The surface in question lies on the protein component of ribonuclease P from Dictyoglomus, where a helix runs beside several strands and their adjoining loops. It mixes aromatic and aliphatic side chains with polar and positively charged ones. The binder is a helical miniprotein of 72 residues.

Target sequence: MGLYFFPKEERLKKQEDFLRILREGKPYSLSKNFVVYIRKGAEKRRIGISVNKKVGKAVVRNKIKRLIREVYRLHRPYLKEDIEMLVIVKPGENIKNLDFHKVKEMLIKIWEKAGILKK

Starting binder sequence: DEDEAERERREKIVDIIVKKAKEEGLTDEDALKKLRKLAEIAIGNLSQSSEEKADNVFEVLKSNGILDEFSQ

Folding the sequences together gives this model.
Amino acid sequence: MGLYFFPKEERLKKQEDFLRILREGKPYSLSKNFVVYIRKGAEKRRIGISVNKKVGKAVVRNKIKRLIREVYRLHRPYLKEDIEMLVIVKPGENIKNLDFHKVKEMLIKIWEKAGILKK
Amino acid sequence: DEDEAERERREKIVDIIVKKAKEEGLTDEDALKKLRKLAEIAIGNLSQSSEEKADNVFEVLKSNGILDEFSQ
Repeated sequence: MGLYFFPKEERLKKQEDFLRILREGKPYSLSKNFVVYIRKGAEKRRIGISVNKKVGKAVVRNKIKRLIREVYRLHRPYLKEDIEMLVIVKPGENIKNLDFHKVKEMLIKIWEKAGILKK
Repeated sequence: DEDEAERERREKIVDIIVKKAKEEGLTDEDALKKLRKLAEIAIGNLSQSSEEKADNVFEVLKSNGILDEFSQ
């Protein structure tokens, strides 16, 4: 059971891209600890991930980033092509104990609320 | 009127972001001026409380190394 490659071109890199999503995107969340800004009508589909340092040490923060990327990568075929999203993770109960199932559940609920799943 | 209320909310959000940056050690006045400008750009439709929006904007700026550029 391997993870598929996460396309490099879909990663947010530039300061301008982060600012644009914050400015033009809408926030969606199930809790204050896990917020996704979603901007529709983008030229290319992209994802960025921001994990607060207070969530844990680097190994914990990198695990969370990896889980989010895995869920995103496996669901890319079902997401609209013209969206940019920015996932923001802040400290909270059980954030250190996130697993793939929990991250998938949160992201799918948020994506459904935002209306970015393909019909 | 609503335009004035929205400007006040945006100014409050920017002030909170700048305060957070100062608490993190950003004291250079030119850097703070640049941060205010970026914060104003990053603020969009105000569908969240001022504190929540400021926290989200600041977190993104900090976590992605954008604030570190002001320290240079």

All structures and binding effects described here are computed rather than measured. Each design is made from the template, meaning the best design so far, and is compared with it. Mutations always refer to the binder. The first template is the starting sequence, which the calculation cannot place reliably on the target.

What happens when E59N and N64Y are made together in the binder's third helix?

Prediction: The calculation has no real preference between this design and the template. Position 59 trades an acid for a shorter, neutral amide, and position 64 trades an amide for an aromatic ring. Neither design has a dependable placement on the target, and the pair is not kept.

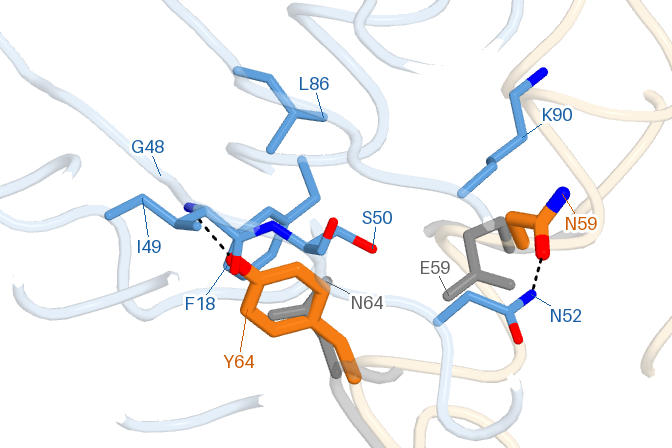
E59N and N64Y with target residues including Phe18, Ser50, Asn52 and Lys90, with old side chains in gray, new ones in orange and the target's residues in blue. Throughout, dashed lines are the polar contacts of just the one model drawn; the description keeps to bonds found in a majority of the models.

How does G44L fare in the loop between the second and third helices?

Prediction: It is disfavored by the calculation. Glycine allows backbone turns that leucine makes with difficulty, so the loop may be strained, but with the binder's position uncertain there are no contacts to test that idea. Gly44 stays.

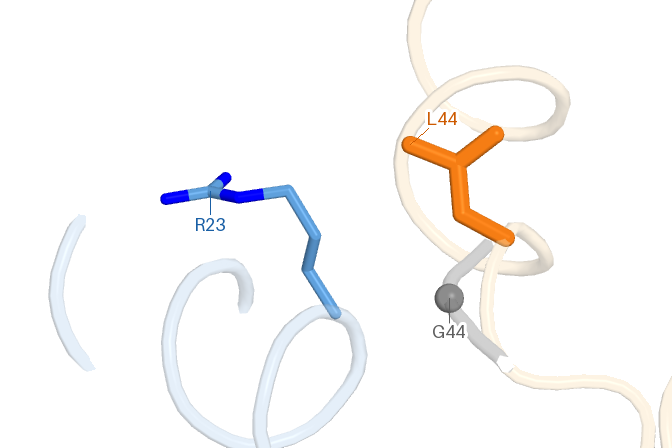
G44L shown with the target's Arg23.

What does N56F do in the third helix?

Prediction: The calculation favors the template over this design. A small amide that can donate and accept hydrogen bonds gives way to a large nonpolar ring. That lost capacity may matter, although neither version is docked reliably enough to show it.

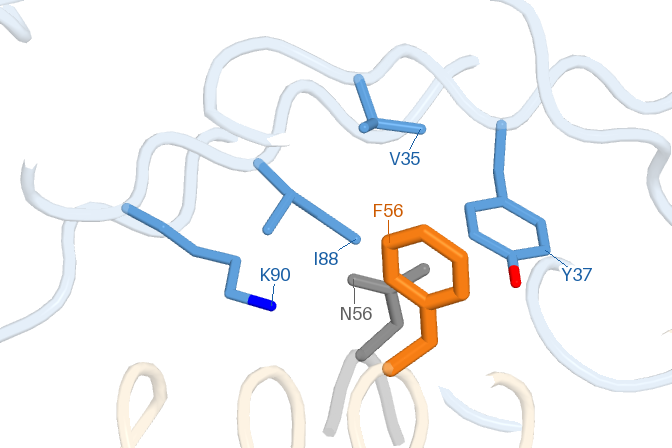
N56F with Val35, Tyr37, Ile88 and Lys90 of the target.

What follows from reversing a charge with E52R, early in the third helix?

Prediction: The ranking hardly moves. The binder has no settled position with either the negative glutamate or the positive arginine, so no contact can be assigned to them. The template keeps Glu52.

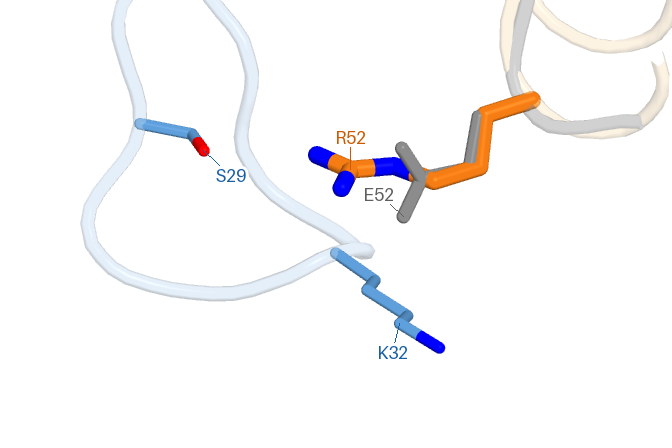
E52R alongside target residues Ser29 and Lys32.

And K53R, one position further along?

Prediction: This mutation is disfavored. Arginine preserves the positive charge of lysine but spreads it over a broader, flat group. The placement remains uncertain, so contacts cannot explain the loss, and Lys53 is retained.

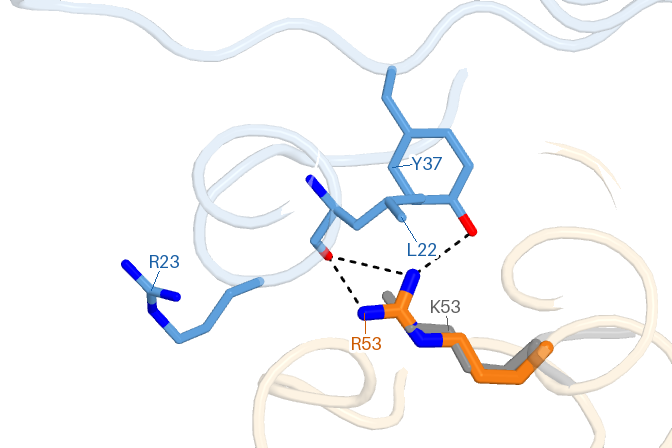
K53R with the target's Leu22, Arg23 and Tyr37.

How do E59K and L61Y perform as a pair in the third helix?

Prediction: The calculation disfavors the pair. One mutation turns a negative charge positive, and the other replaces an aliphatic side chain with a larger phenolic ring. Neither complex is modelled with confidence, and the cost cannot be divided between the mutations. Both are dropped.

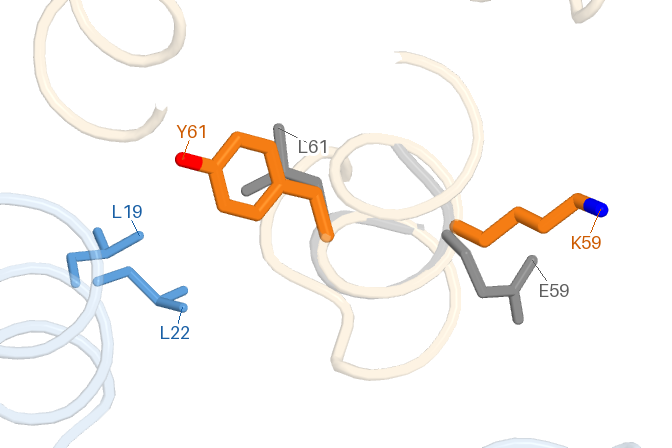
E59K and L61Y with target residues Leu19 and Leu22, the old binder laid onto the new pose.

What is the effect of V60L, in the middle of the same helix?

Prediction: Leucine is disfavored relative to valine. Both are hydrophobic, but leucine reaches further and branches further from the backbone. A poorer fit is plausible, though there is no trustworthy interface in which to check it. The starting sequence remains the template.

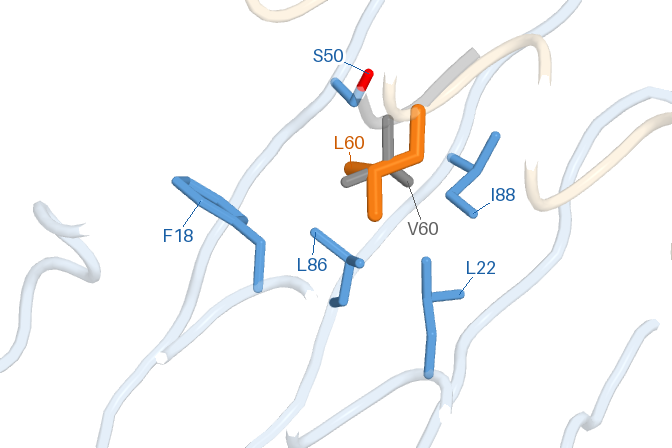
V60L with Phe18, Leu22, Ser50, Leu86 and Ile88 of the target.

What does I41E do near the end of the second helix?

Prediction: It is strongly favored by the calculation and becomes the template. With Ile41 the binder has no reliable placement; with Glu41 it takes up a defined one, in which the backbone of this residue hydrogen-bonds to the target's Arg23. A polar side chain may suit the neighborhood of that arginine better than a purely hydrophobic one. The bond comes from the backbone, however, so it does not show that the negative charge is responsible.

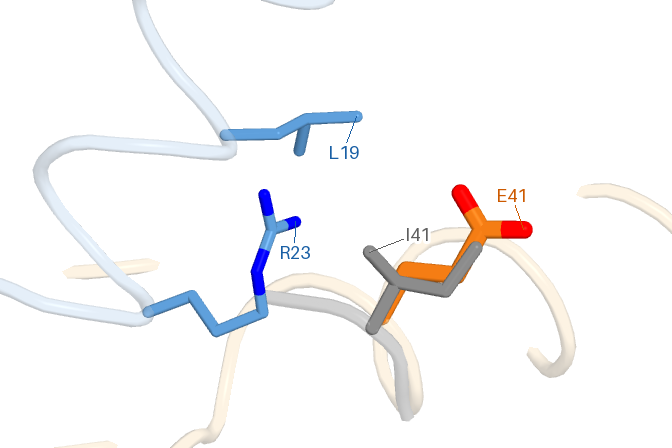
I41E with the target's Leu19 and Arg23.

What happens with A42L and I43L, where the second helix runs into the loop?

Prediction: The pair is heavily disfavored. In the template, binder Ala42 rests against target Leu22 and forms a backbone-to-backbone hydrogen bond with target Arg23, while binder Ile43 only grazes those residues. With both leucines, the defined placement disappears. So close an approach of the backbones may leave room only for a small side chain at 42, but neither mutation is tested alone. Both are discarded.

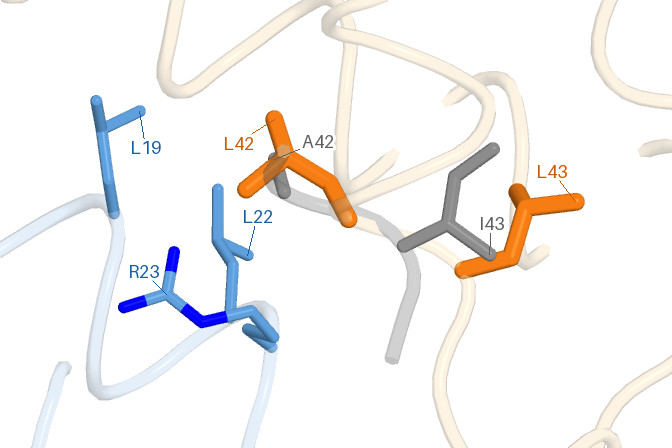
A42L and I43L with target residues Leu19, Leu22 and Arg23.

How does N56I fare in the third helix?

Prediction: The calculation disfavors it. Binder Asn56 hydrogen-bonds to the target's Tyr37 and Lys90 and lies against Tyr37 and Ile88. Isoleucine keeps only the packing against Tyr37. Elsewhere, binder Glu41 and Ala42 lose their backbone bonds to target Arg23, and binder Lys53 bonds to Tyr37 instead of the backbone of target Leu22. The amide's hydrogen bonds probably help hold the whole binder in register, and Asn56 stays.

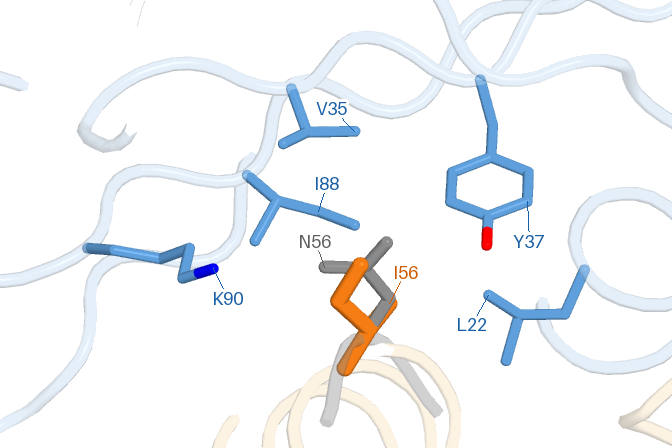
N56I with the target's Leu22, Val35, Tyr37, Ile88 and Lys90.

What about N56V at the same site?

Prediction: Valine is strongly disfavored and is not adopted. It is close to asparagine in size, but its side chain cannot hydrogen-bond to target Tyr37 or Lys90, and the binder no longer docks in a dependable way. Phenylalanine, isoleucine and valine all lose to asparagine, which suggests that this position needs its polar group.

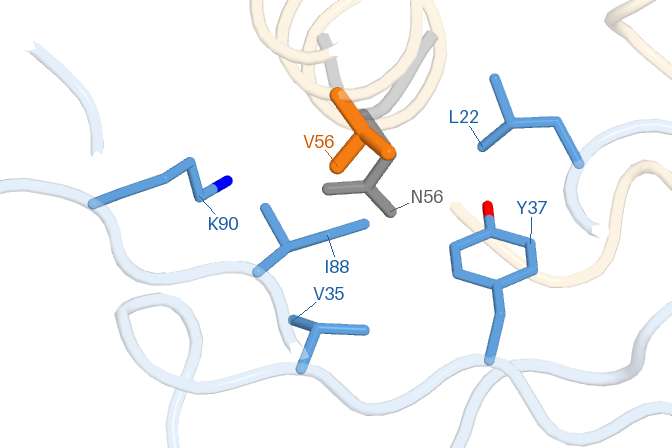
N56V with Leu22, Val35, Tyr37, Ile88 and Lys90 of the target.

What comes of L46E, in the loop before the third helix?

Prediction: The calculation favors it by a wide margin, and it joins I41E in the template. Leu46 has no lasting contact with the target, and Glu46 only brushes the target's Leu22, Arg23 and Pro27. Further off, binder Glu41 now lies against target Leu19, while binder Glu59 gains a hydrogen bond to the backbone of target Asn52 and stops packing against Lys90. The light contacts at 46 do not account for so large a gain, which may reflect an adjustment in how the binder sits.

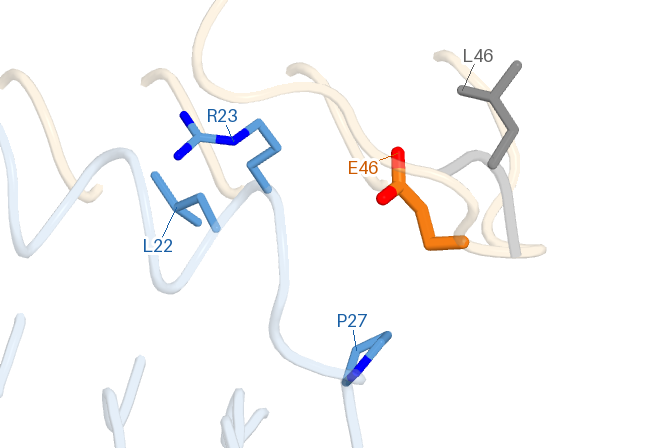
L46E with target residues Leu22, Arg23 and Pro27.

What does removing a charge with E59Q do in the third helix?

Prediction: It is neither favored nor disfavored. Binder Glu59 hydrogen-bonds to the side chain and backbone of target Asn52 and packs against Asn52 and Ile88. Gln59 still bonds to and touches Asn52, and it adds bonds to the target's Ser50 side chain and the backbones of Ser50 and Val89, as suits an amide that both donates and accepts. Binder Ser63 trades packing for a hydrogen bond with Ser50, but binder Asn64 loses its bond there and binder Glu41 leaves target Leu19. Gains and losses appear to cancel, and the template is unchanged.

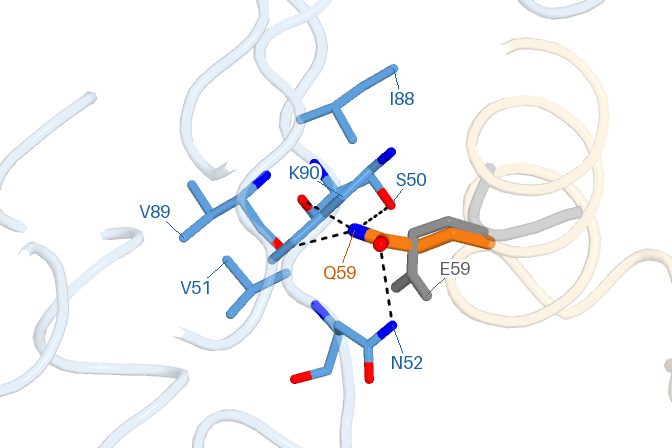
E59Q with the target's Ser50, Val51, Asn52, Ile88, Val89 and Lys90.

How does L61F, also in the third helix, compare?

Prediction: It comes out about level with the template. Binder Leu61 scarcely reaches target Leu19, whereas the larger phenylalanine ring packs against it. The added hydrophobic contact brings no clear gain in predicted binding, so Leu61 remains.

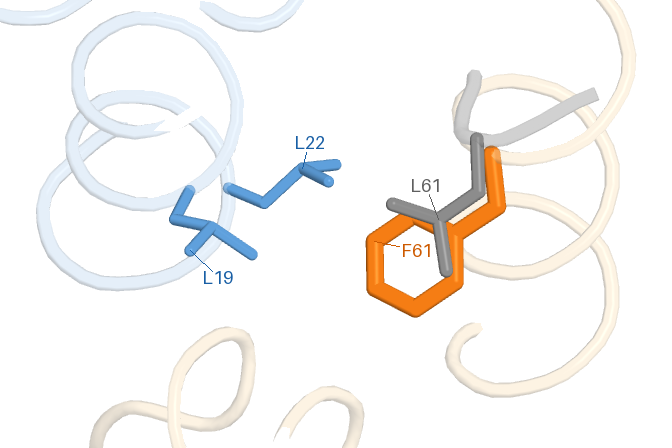
L61F with Leu19 and Leu22 of the target.

What happens when E59Q is combined with F70L in the fourth helix?

Prediction: This combination is favored by the calculation, and both mutations enter the template. Gln59 again extends the bonding from target Asn52 to Ser50 and the backbones of Ser50 and Val89. Binder Ser63 again takes over from binder Asn64 in bonding to Ser50, but this time binder Glu41 stays against target Leu19. Since E59Q alone is neutral, the gain points to F70L, by itself or together with Gln59. Neither Phe70 nor Leu70 touches the target consistently, so the effect is presumably indirect, perhaps through the binder's own packing.

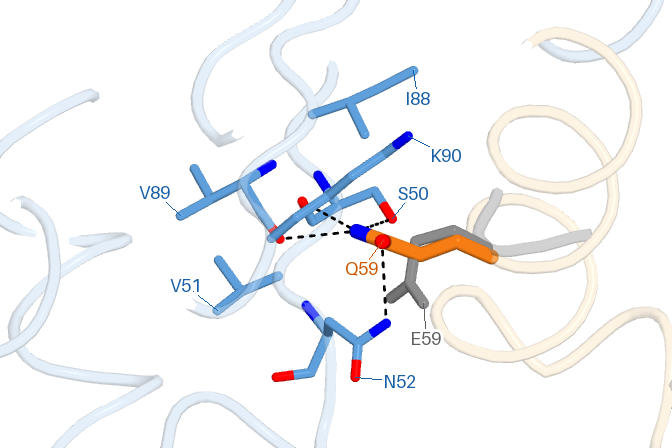
E59Q with target residues Ser50, Val51, Asn52, Ile88, Val89 and Lys90.

What is the effect of N64S at the end of the third helix?

Prediction: The calculation is essentially indifferent. Asparagine and the smaller serine both lie against target Phe18, so either small polar residue seems able to supply this contact. The template keeps Asn64.

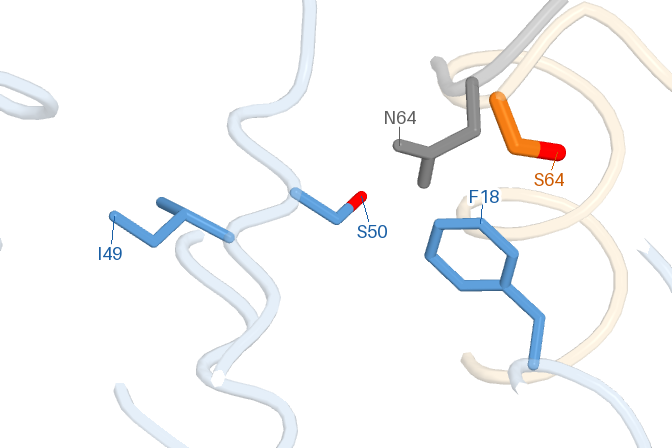
N64S with the target's Phe18, Ile49 and Ser50.

How does K53W fare near the start of that helix?

Prediction: Tryptophan is disfavored. Binder Lys53 donates a hydrogen bond to the backbone of target Leu22, and Trp53 replaces that bond with packing against the same residue. Binder Glu46 gains contact with target Lys26 and Pro27, but binder Val57 loses its hold on Leu22. Given that arginine also fares poorly in the starting sequence, the site may prefer the slender lysine to a broad, flat group. Lys53 stays.

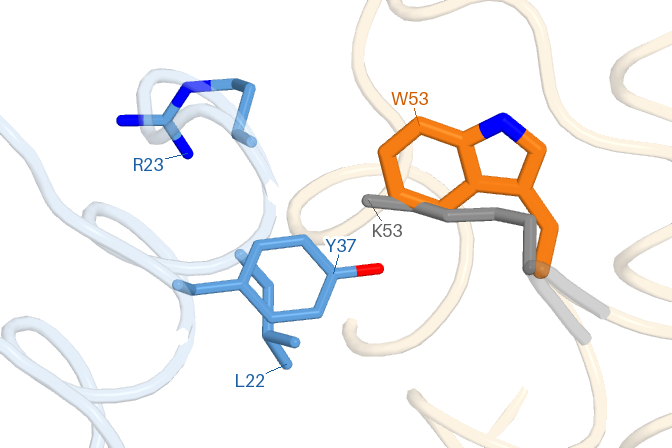
K53W with Leu22, Arg23 and Tyr37 of the target.

What do E41N in the second helix and E46W in the following loop do together?

Prediction: The result is roughly a tie, and the template stands. Asn41 keeps the backbone bond to target Arg23 but lacks the longer glutamate's packing against Leu19. Where Glu46 only skims target Leu22 and Arg23, Trp46 lies along the target's Gly25, Lys26 and Pro27 and bonds to the backbones of Glu24 and Gly25. Binder Ser63 meanwhile loses its packing against target Ser50. The new loop contacts may offset the losses, and negative charge at 41 and 46 appears dispensable, at least in this combination.

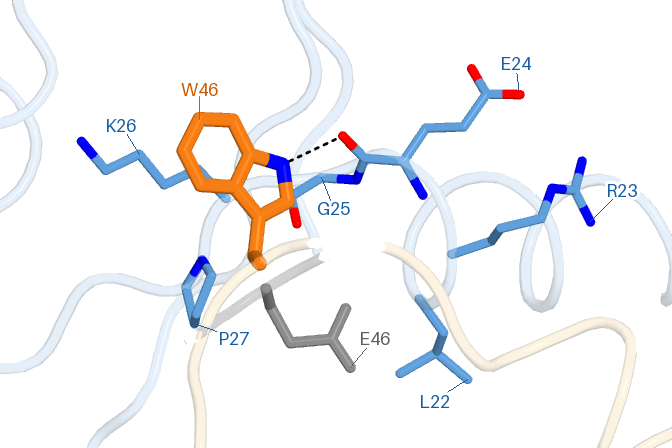
E46W with the target's stretch from Leu22 to Pro27.

What comes of placing aromatic rings in the third helix with Q59Y and N64F?

Prediction: The calculation disfavors this design, and neither mutation is kept. Tyr59 packs against target Asn52 and Lys90 but gives up the glutamine's hydrogen bonds to Ser50, Asn52 and Val89. Phe64 keeps the contact with target Phe18 and adds Lys13, while binder Val57 and Ile66 come away from target Leu22 and Phe18, respectively. Lost bonds and crowding by the rings are both plausible causes, and the two mutations cannot be judged separately.

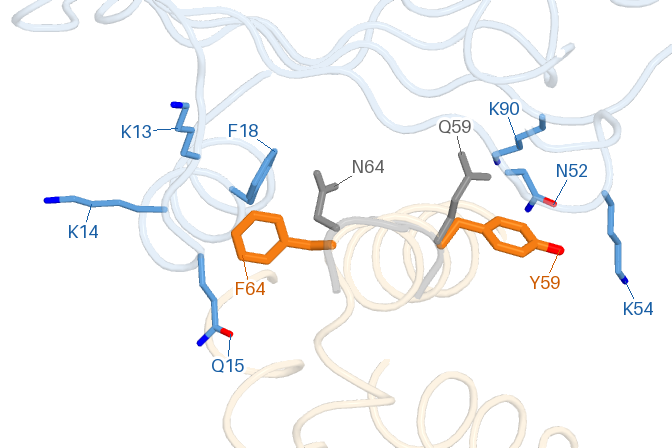
Q59Y and N64F with target residues including Lys13, Phe18, Asn52 and Lys90.

The best design overall carries I41E, L46E, E59Q and F70L. The calculation favors it strongly over the starting sequence and models its interface with confidence.

Its sequence: DEDEAERERREKIVDIIVKKAKEEGLTDEDALKKLRKLAEEAIGNESQSSEEKADNVFQVLKSNGILDELSQ

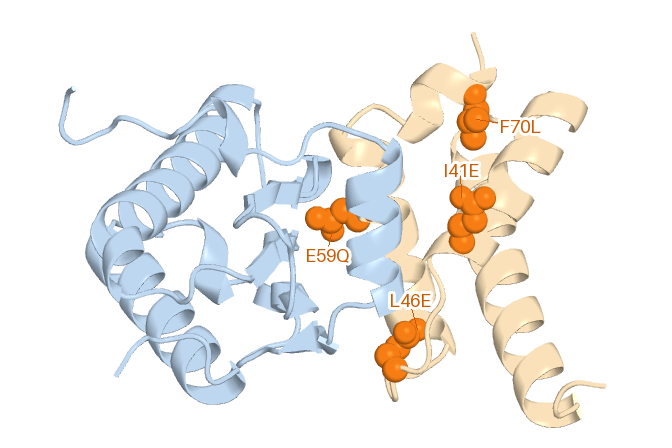
The whole final complex, with the target in pale blue, the binder in pale orange and the side chains that differ from the start as orange spheres.

What, then, does this target want from a binder?

The predictions favor compact hydrophobic packing bordered by hydrogen bonds. Binder Val60 sits among the target's Phe18, Leu22, Leu86 and Ile88. Around it, binder Ala42 and Val57 cover target Leu22, binder Asn64 and Ile66 cover target Phe18, and binder Leu38 and Ile66 meet target Gln15. The binder's backbone at 41 and 42 bonds to target Arg23, with a polar side chain preferred at 41 and probably a small one at 42.

Along the third helix, the predictions favor Lys53 for the backbone of target Leu22 and Asn56 for target Tyr37 and Lys90, with binder Asp55 forming a salt bridge to that lysine. Glutamine or glutamate at 59 engages target Asn52, and binder Ser63 meets target Ser50. Glutamate is much preferred to leucine at 46, and Leu70 is favored alongside Gln59, though direct contacts explain neither preference.

The calculation argues against nonpolar residues at 56, isoleucine at 41, leucine at 44 or 60, and arginine or tryptophan at 53. It also disfavors the pairs A42L with I43L, E59K with L61Y, and Q59Y with N64F. Aromatic side chains can add contacts on this surface, but none of the designs that introduce one improves predicted binding.